Target, a HEPN domain-containing protein from Spirochaetales: MSDKNIDNNAPKVSNEVLEWVRFAEMDYTTANHLDKTLYPKPMEIICYHCQQCAEKYLKALTEYLGKEIEKTHDLGNLATTISESIEVPQNVLVSCAKLTQYGVKIRYSQEFEMSDSHVRAALADMENVRTWCKDKLNIKA

Starting binder, a 113-residue nanobody (VHH), numbered sequentially rather than by an antibody scheme: DVQLQASGGGSVQAGGSLRLSCVASQNIFSFYLVGWYRQVPGSQRERVALIVGDYTQAAGSVEGRFTISRDNAKNSIYLQMNNLKPEDSAVYYCRAARRRSYWGQGTQVTVSS

Folding the sequences together gives this model.
Amino acid sequence: MSDKNIDNNAPKVSNEVLEWVRFAEMDYTTANHLDKTLYPKPMEIICYHCQQCAEKYLKALTEYLGKEIEKTHDLGNLATTISESIEVPQNVLVSCAKLTQYGVKIRYSQEFEMSDSHVRAALADMENVRTWCKDKLNIKA
Amino acid sequence: DVQLQASGGGSVQAGGSLRLSCVASQNIFSFYLVGWYRQVPGSQRERVALIVGDYTQAAGSVEGRFTISRDNAKNSIYLQMNNLKPEDSAVYYCRAARRRSYWGQGTQVTVSS
Repeated sequence: MSDKNIDNNAPKVSNEVLEWVRFAEMDYTTANHLDKTLYPKPMEIICYHCQQCAEKYLKALTEYLGKEIEKTHDLGNLATTISESIEVPQNVLVSCAKLTQYGVKIRYSQEFEMSDSHVRAALADMENVRTWCKDKLNIKA
Repeated sequence: DVQLQASGGGSVQAGGSLRLSCVASQNIFSFYLVGWYRQVPGSQRERVALIVGDYTQAAGSVEGRFTISRDNAKNSIYLQMNNLKPEDSAVYYCRAARRRSYWGQGTQVTVSS
């Protein structure tokens, strides 16, 4: 990246954005690998990585749009900040809201038993957010 | 432009209830992410509830106690707060975002033990 001194034409995907995406992809790979290979299935851990993948993608997109990144695990807040610059589809907003619960501290846990359906939903929500964010980063608004 | 008016705050004993209201000057609540936030001095704003389309969610810290609702005919959203605790004391804000973010003015909630 030798053009840091003159960037007057169009937004470019910065090294900072690429670093967020790189770590998000680690969470993506981890969630899918754990879901496919570990028994008994570590459901909370899988869902946690789903939330982390989406968080990092939203932070990548926030950085790309030139907005300040809030230090938060609340994906609804991150998506709301993004929505000030570009339209965020309703289904992506819902996925963000649903995934946020998996980043919450354990102290709020009731004896809630996770099921395969929770993991499947979290994986789908992660993919929904990831796909949308990748499209926005690749299109280069 | 668009204005949001928040009201319904006040003082209440622990275990009590309050209902916050947020009225918009235009019909903006039907389209985008809408939520209630709270802030204690020295802390960041925390979202406590959201509504997107027909989906609603309360934050884990208030789940089962706070409920968000919307009345599009009245350009209003509400936050029903039940079983209030002293740690719920904060300034509460409503927010709606569509192309830009609109914030209501804060309404103080004070819960005494």

The site is largely helical. On the target, L93, V94 and A97 form a nonpolar patch flanked by Q90 and K98, and the starting binder covers this area with L33 of CDR1 and L50, V52, Y55 and Q57 of CDR2. Its CDR3 residues R95 and A97 rest against target T80. From the framework, Y37 hydrogen-bonds to target N77 and R47 forms a salt bridge with target D74. All structures and binding effects described here are computed, and none is measured.

## Design 1

The binder edits are Y32D, Y55L and R95K. Y32 has no stable target contact, Y55 lies against target V94, A97 and K98, and R95 against target T80. Compared with the starting design, the variant is predicted to bind more weakly.

It has no reliable docked position. Leucine lacks the broad aromatic face of tyrosine, lysine is shorter than arginine, and aspartate adds a charge to CDR1. Any of these could be responsible.

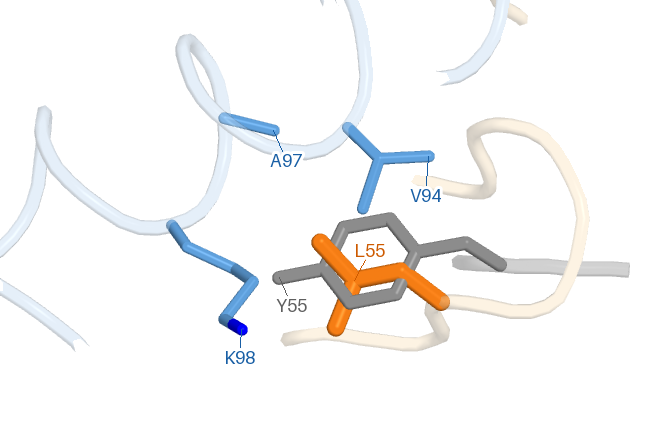
Y55L beside target V94, A97 and K98, with the old side chain gray, the new one orange and target residues blue. Here and below, any dashes link polar atoms that lie close in one sampled model; the text follows the consensus of the predictions, so the two can differ.

## Design 2

Q57E and R100G are applied to the starting binder, where Q57 hydrogen-bonds to the backbone of target A97 and R100 grazes target E84. In silico, the pair should lower affinity sharply.

The binding geometry becomes uncertain. Glutamate cannot donate a hydrogen bond as glutamine can, and glycine removes a positive charge near E84, but neither effect is isolated here.

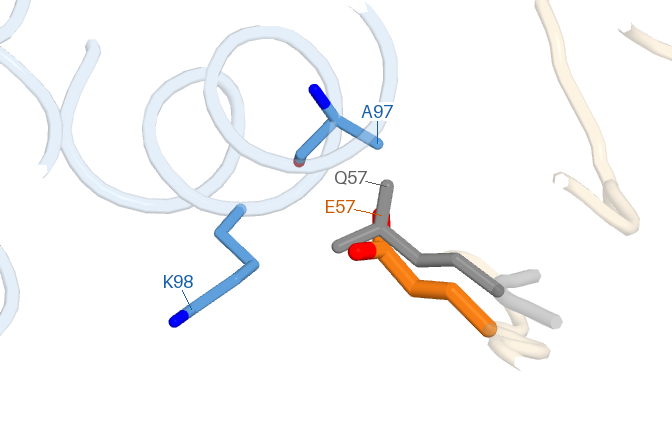
Q57E with target A97 and K98.

## Design 3

This design combines G53Q, T56S and R100G. Binder G53 only brushes target Q90, T56 has no lasting contact, and R100 grazes target E84. With these edits, the binder likely ranks above the starting design, and all three are carried into the working design.

Q53 lies against target Q90 and V94, while S56 still makes no steady contact. The backbone of G100 hydrogen-bonds with target S83, including its main chain. Elsewhere, the binder's S30 backbone bonds to Q90, and R98 gains a backbone pairing with V88 and contact with L93, although Y55 loses V94. Glutamine plausibly fills empty space while glycine lets CDR3 approach the target backbone. R100G also appears in design 2, so its effect seems to depend on the accompanying edits.

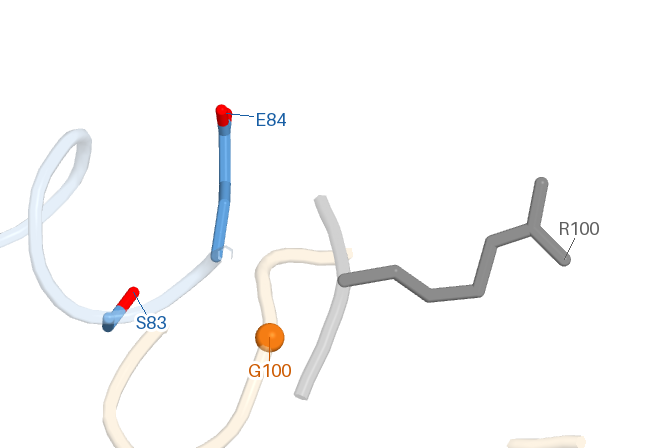
R100G with target S83 and E84.

## Design 4

R98K alters a CDR3 arginine that forms a salt bridge with target E87, pairs with the backbone of V88 and lies against L93. The model indicates severely impaired binding relative to the working design.

The variant cannot be placed with confidence. Because lysine keeps the charge, the position probably also needs arginine's reach or its flat, hydrogen-bonding guanidinium group.

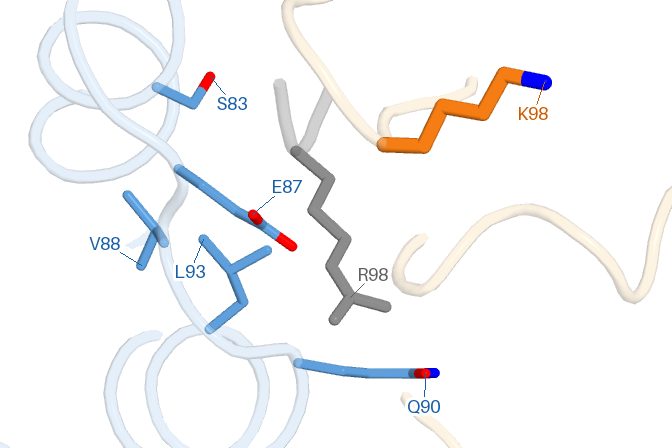
R98K with target S83, E87, V88, Q90 and L93.

## Design 5

R95Y replaces the binder arginine resting on target T80. The edit amounts to a large predicted loss for binding.

No dependable complex emerges. A rigid, neutral ring may fit poorly where a flexible, positive side chain sits near target E84.

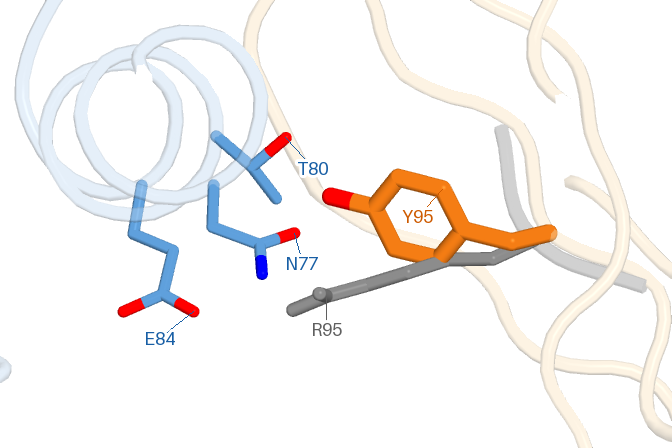
R95Y, laid onto the earlier design's pose, with target N77, T80 and E84.

## Design 6

L33W enlarges the CDR1 leucine that contacts target L93. The computed binding is much weaker than that of the working design.

The binder's placement is unresolved. Tryptophan is also hydrophobic, so the likely difficulty is fitting its bulky ring system into a space suited to leucine.

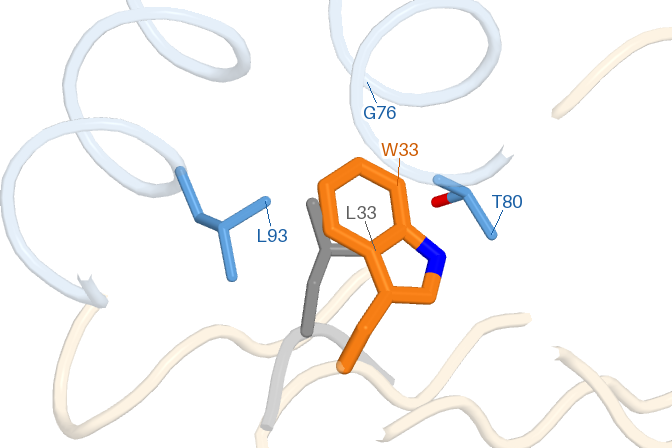
L33W with target G76, T80 and L93.

## Design 7

The edits are F29S, V34M and the reversion Q53G. Binder F29 and V34 make no steady target contact, whereas Q53 lies against target Q90 and V94. Against the working design, the variant is expected to bind less tightly.

The pose shifts. S29 and M34 remain uninvolved, and G53 only skims Q90. Binder V52 gains Q90 and Y55 regains V94, but the S30 bond to Q90, the contact of binder A97 with T80 and the R98 salt bridge with E87 all disappear. This fits a bracing role for Q53, though the other edits could also reshape CDR1.

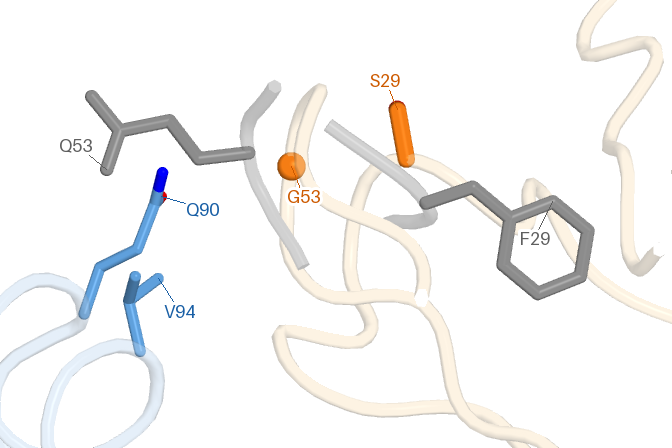
Q53G and F29S with target Q90 and V94.

## Design 8

Y55F and Q57E both fall in CDR2. Y55 rests on target A97 and K98, and Q57 by now only brushes target A97 and Q101. In silico, these edits should raise affinity, and both join the working design.

F55 keeps the same partners, suggesting that the tyrosine hydroxyl is dispensable, and E57 just reaches Q101. The contacts do not explain the gain. Q57E may be easier to accept than in design 2 because Q57 had already lost its hydrogen bond to the target backbone.

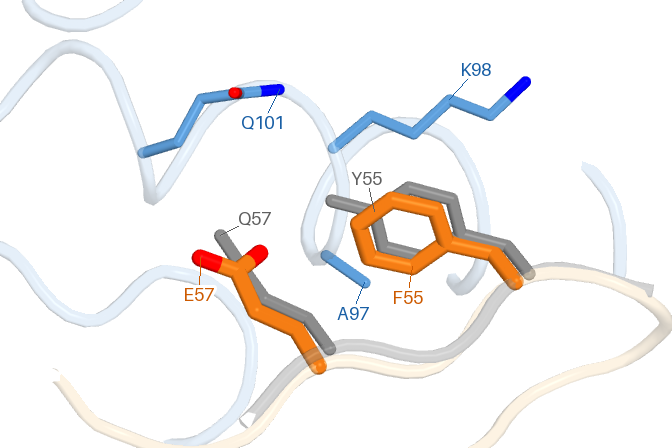
Y55F and Q57E with target A97, K98 and Q101.

## Design 9

L50Y, F55W and E57I are introduced together. Binder L50 contacts target A97, F55 covers target A97 and K98, and E57 lightly touches Q101. With these edits, the binder likely ranks far below the working design.

No trustworthy pose is found. Enlarging both residues over the target's small alanine may crowd the interface, although the loss of charge at 57 could also contribute.

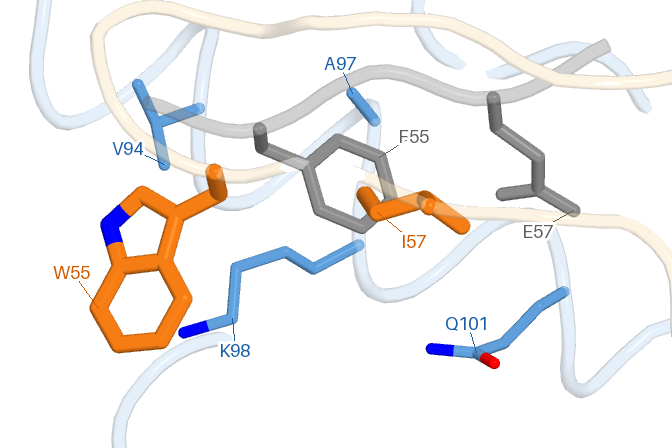
F55W and E57I with target V94, A97, K98 and Q101.

## Design 10

L33I exchanges the binder leucine facing target L93 for its isomer. The model points to greatly impaired binding.

The docking is again uncertain. Isoleucine has the same size and similar hydrophobicity but branches closer to the backbone. Together with L33W, this suggests that the position selects for shape.

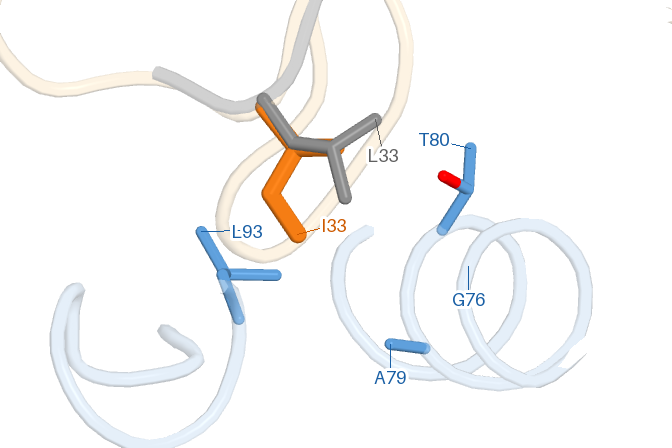
L33I, laid onto the earlier design's pose, with target G76, A79, T80 and L93.

## Design 11

The edits are F31N and R98Y. Binder F31 grazes target Q90 and L93. R98 contacts both while keeping its E87 salt bridge and V88 backbone pairing. The combination is a major predicted setback for binding.

The complex is poorly defined. Tyrosine cannot form the salt bridge, which makes R98Y the likelier cause given design 4, but F31N is not assessed separately.

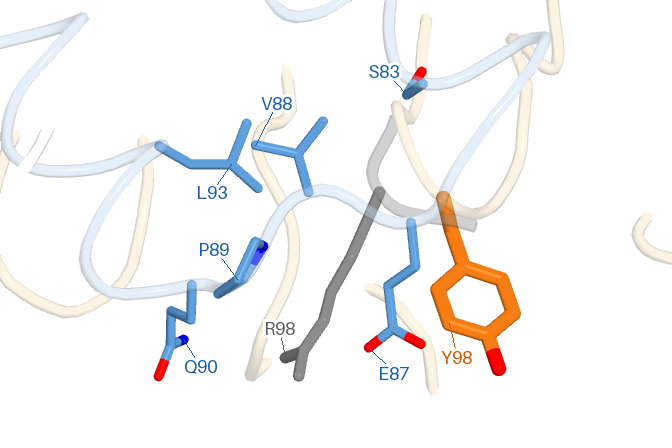
R98Y, laid onto the earlier design's pose, with target S83, E87, V88, P89, Q90 and L93.

## Design 12

L50E changes the CDR2 leucine lying against target A97. Predicted binding is greatly weakened relative to the working design.

The variant settles into no convincing position. A carboxylate against an alanine methyl group would shed water without gaining a charged partner, so this spot probably needs a nonpolar side chain.

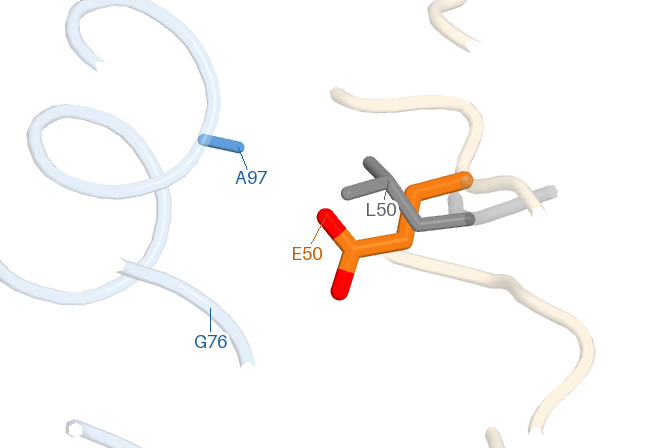
L50E with target G76 and A97.

## Design 13

S30P alters a CDR1 residue whose backbone hydrogen-bonds to target Q90. The variant is predicted to bind more tightly than the working design, and P30 is carried forward.

The backbone bond to Q90 persists, and the proline adds no new contact. Its ring restricts backbone rotation and may hold CDR1 in a shape ready for binding.

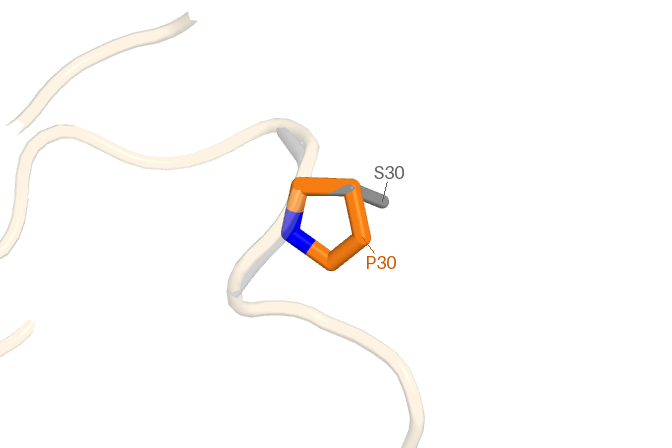
S30P, with no target residue close enough to be drawn.

## Design 14

L33K and R98M are combined. Binder L33 meets target L93, while R98 engages target E87, V88, Q90 and L93. In silico, affinity should fall steeply.

No reliable arrangement is obtained. Lysine brings charge to a nonpolar contact, and methionine removes the charge that pairs with E87. Either could suffice, since both positions are sensitive to single edits.

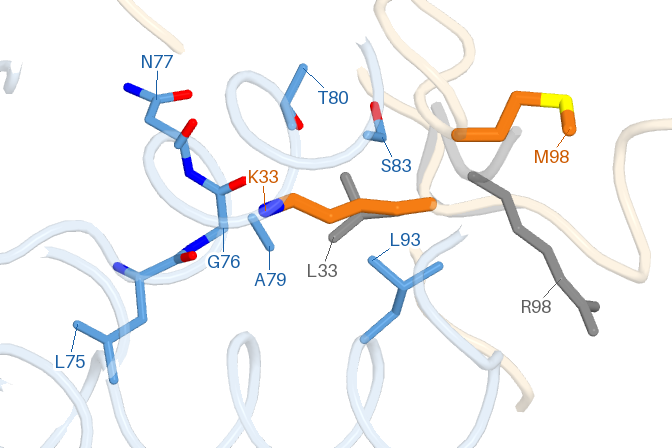
R98M and L33K, laid onto the earlier design's pose, with target residues including T80, S83 and L93.

## Design 15

R98H and G100Y both lie in CDR3. R98 bridges to target E87 and contacts V88, Q90 and L93, and the G100 backbone hydrogen-bonds with target S83. The resulting binder likely ranks well below the working design.

Its orientation on the target is unclear. Histidine is short and mostly neutral, a poor partner for E87, and tyrosine may obstruct the close backbone approach to S83. Their contributions cannot be separated.

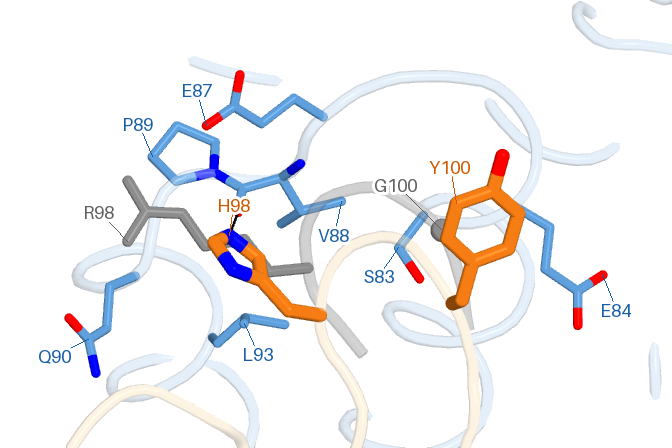
R98H and G100Y with target S83, E84, E87, V88, Q90 and L93.

## Design 16

R98K is revisited in the binder that now carries P30, F55 and E57, with R98 still engaging target E87, V88, Q90 and L93. The model gives strongly impaired binding.

As in design 4, no well-defined complex results. The gains in CDR1 and CDR2 apparently do not make up for the missing arginine.

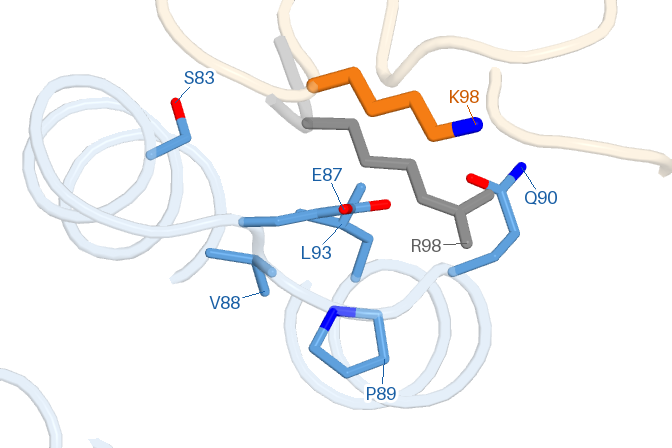
R98K with target S83, E87, V88, P89, Q90 and L93.

## Final design and target preferences

The best overall is design 13, which carries S30P, G53Q, Y55F, T56S, Q57E and R100G. It is predicted to bind far better than the starting binder, with a confidently modelled interface.

Final sequence: DVQLQASGGGSVQAGGSLRLSCVASQNIFPFYLVGWYRQVPGSQRERVALIVQDFSEAAGSVEGRFTISRDNAKNSIYLQMNNLKPEDSAVYYCRAARRGSYWGQGTQVTVSS

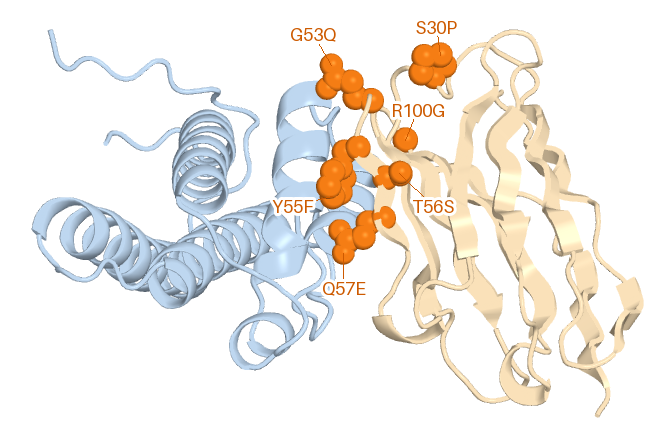
The whole final complex, with the target pale blue, the binder pale orange and side chains that differ from the start as orange spheres.

The predictions favor a close nonpolar fit over target L93, V94 and A97, supplied by binder L33, L50, V52 and F55. Leucine is preferred at 33, where even its isomer fares badly, and 50 appears to need a nonpolar residue. Beside this patch, glutamine at 53 covers target Q90 and V94, and proline at 30 preserves a backbone bond to Q90. Q53, F55, S56, E57 and G100 each enter alongside other edits, so their individual benefits remain uncertain.

At the target's acidic residues, the predictions favor arginine. Binder R98 pairs with E87 while contacting V88, Q90 and L93, and R95 rests on T80 and, in the final complex, bridges to E84. Binder R99 lies against E87, and glycine at 100 seems to suit the backbone bonding with target S83. Framework Y37 and R47 retain their bonds to target N77 and D74, though neither is varied.

The changes to avoid, on these predictions, are replacing R98 even with lysine, putting tyrosine at 95, altering the shape of L33, and placing charge at 50. Larger rings at 50, 55 and 100 are also suspect, although they appear only in combined edits.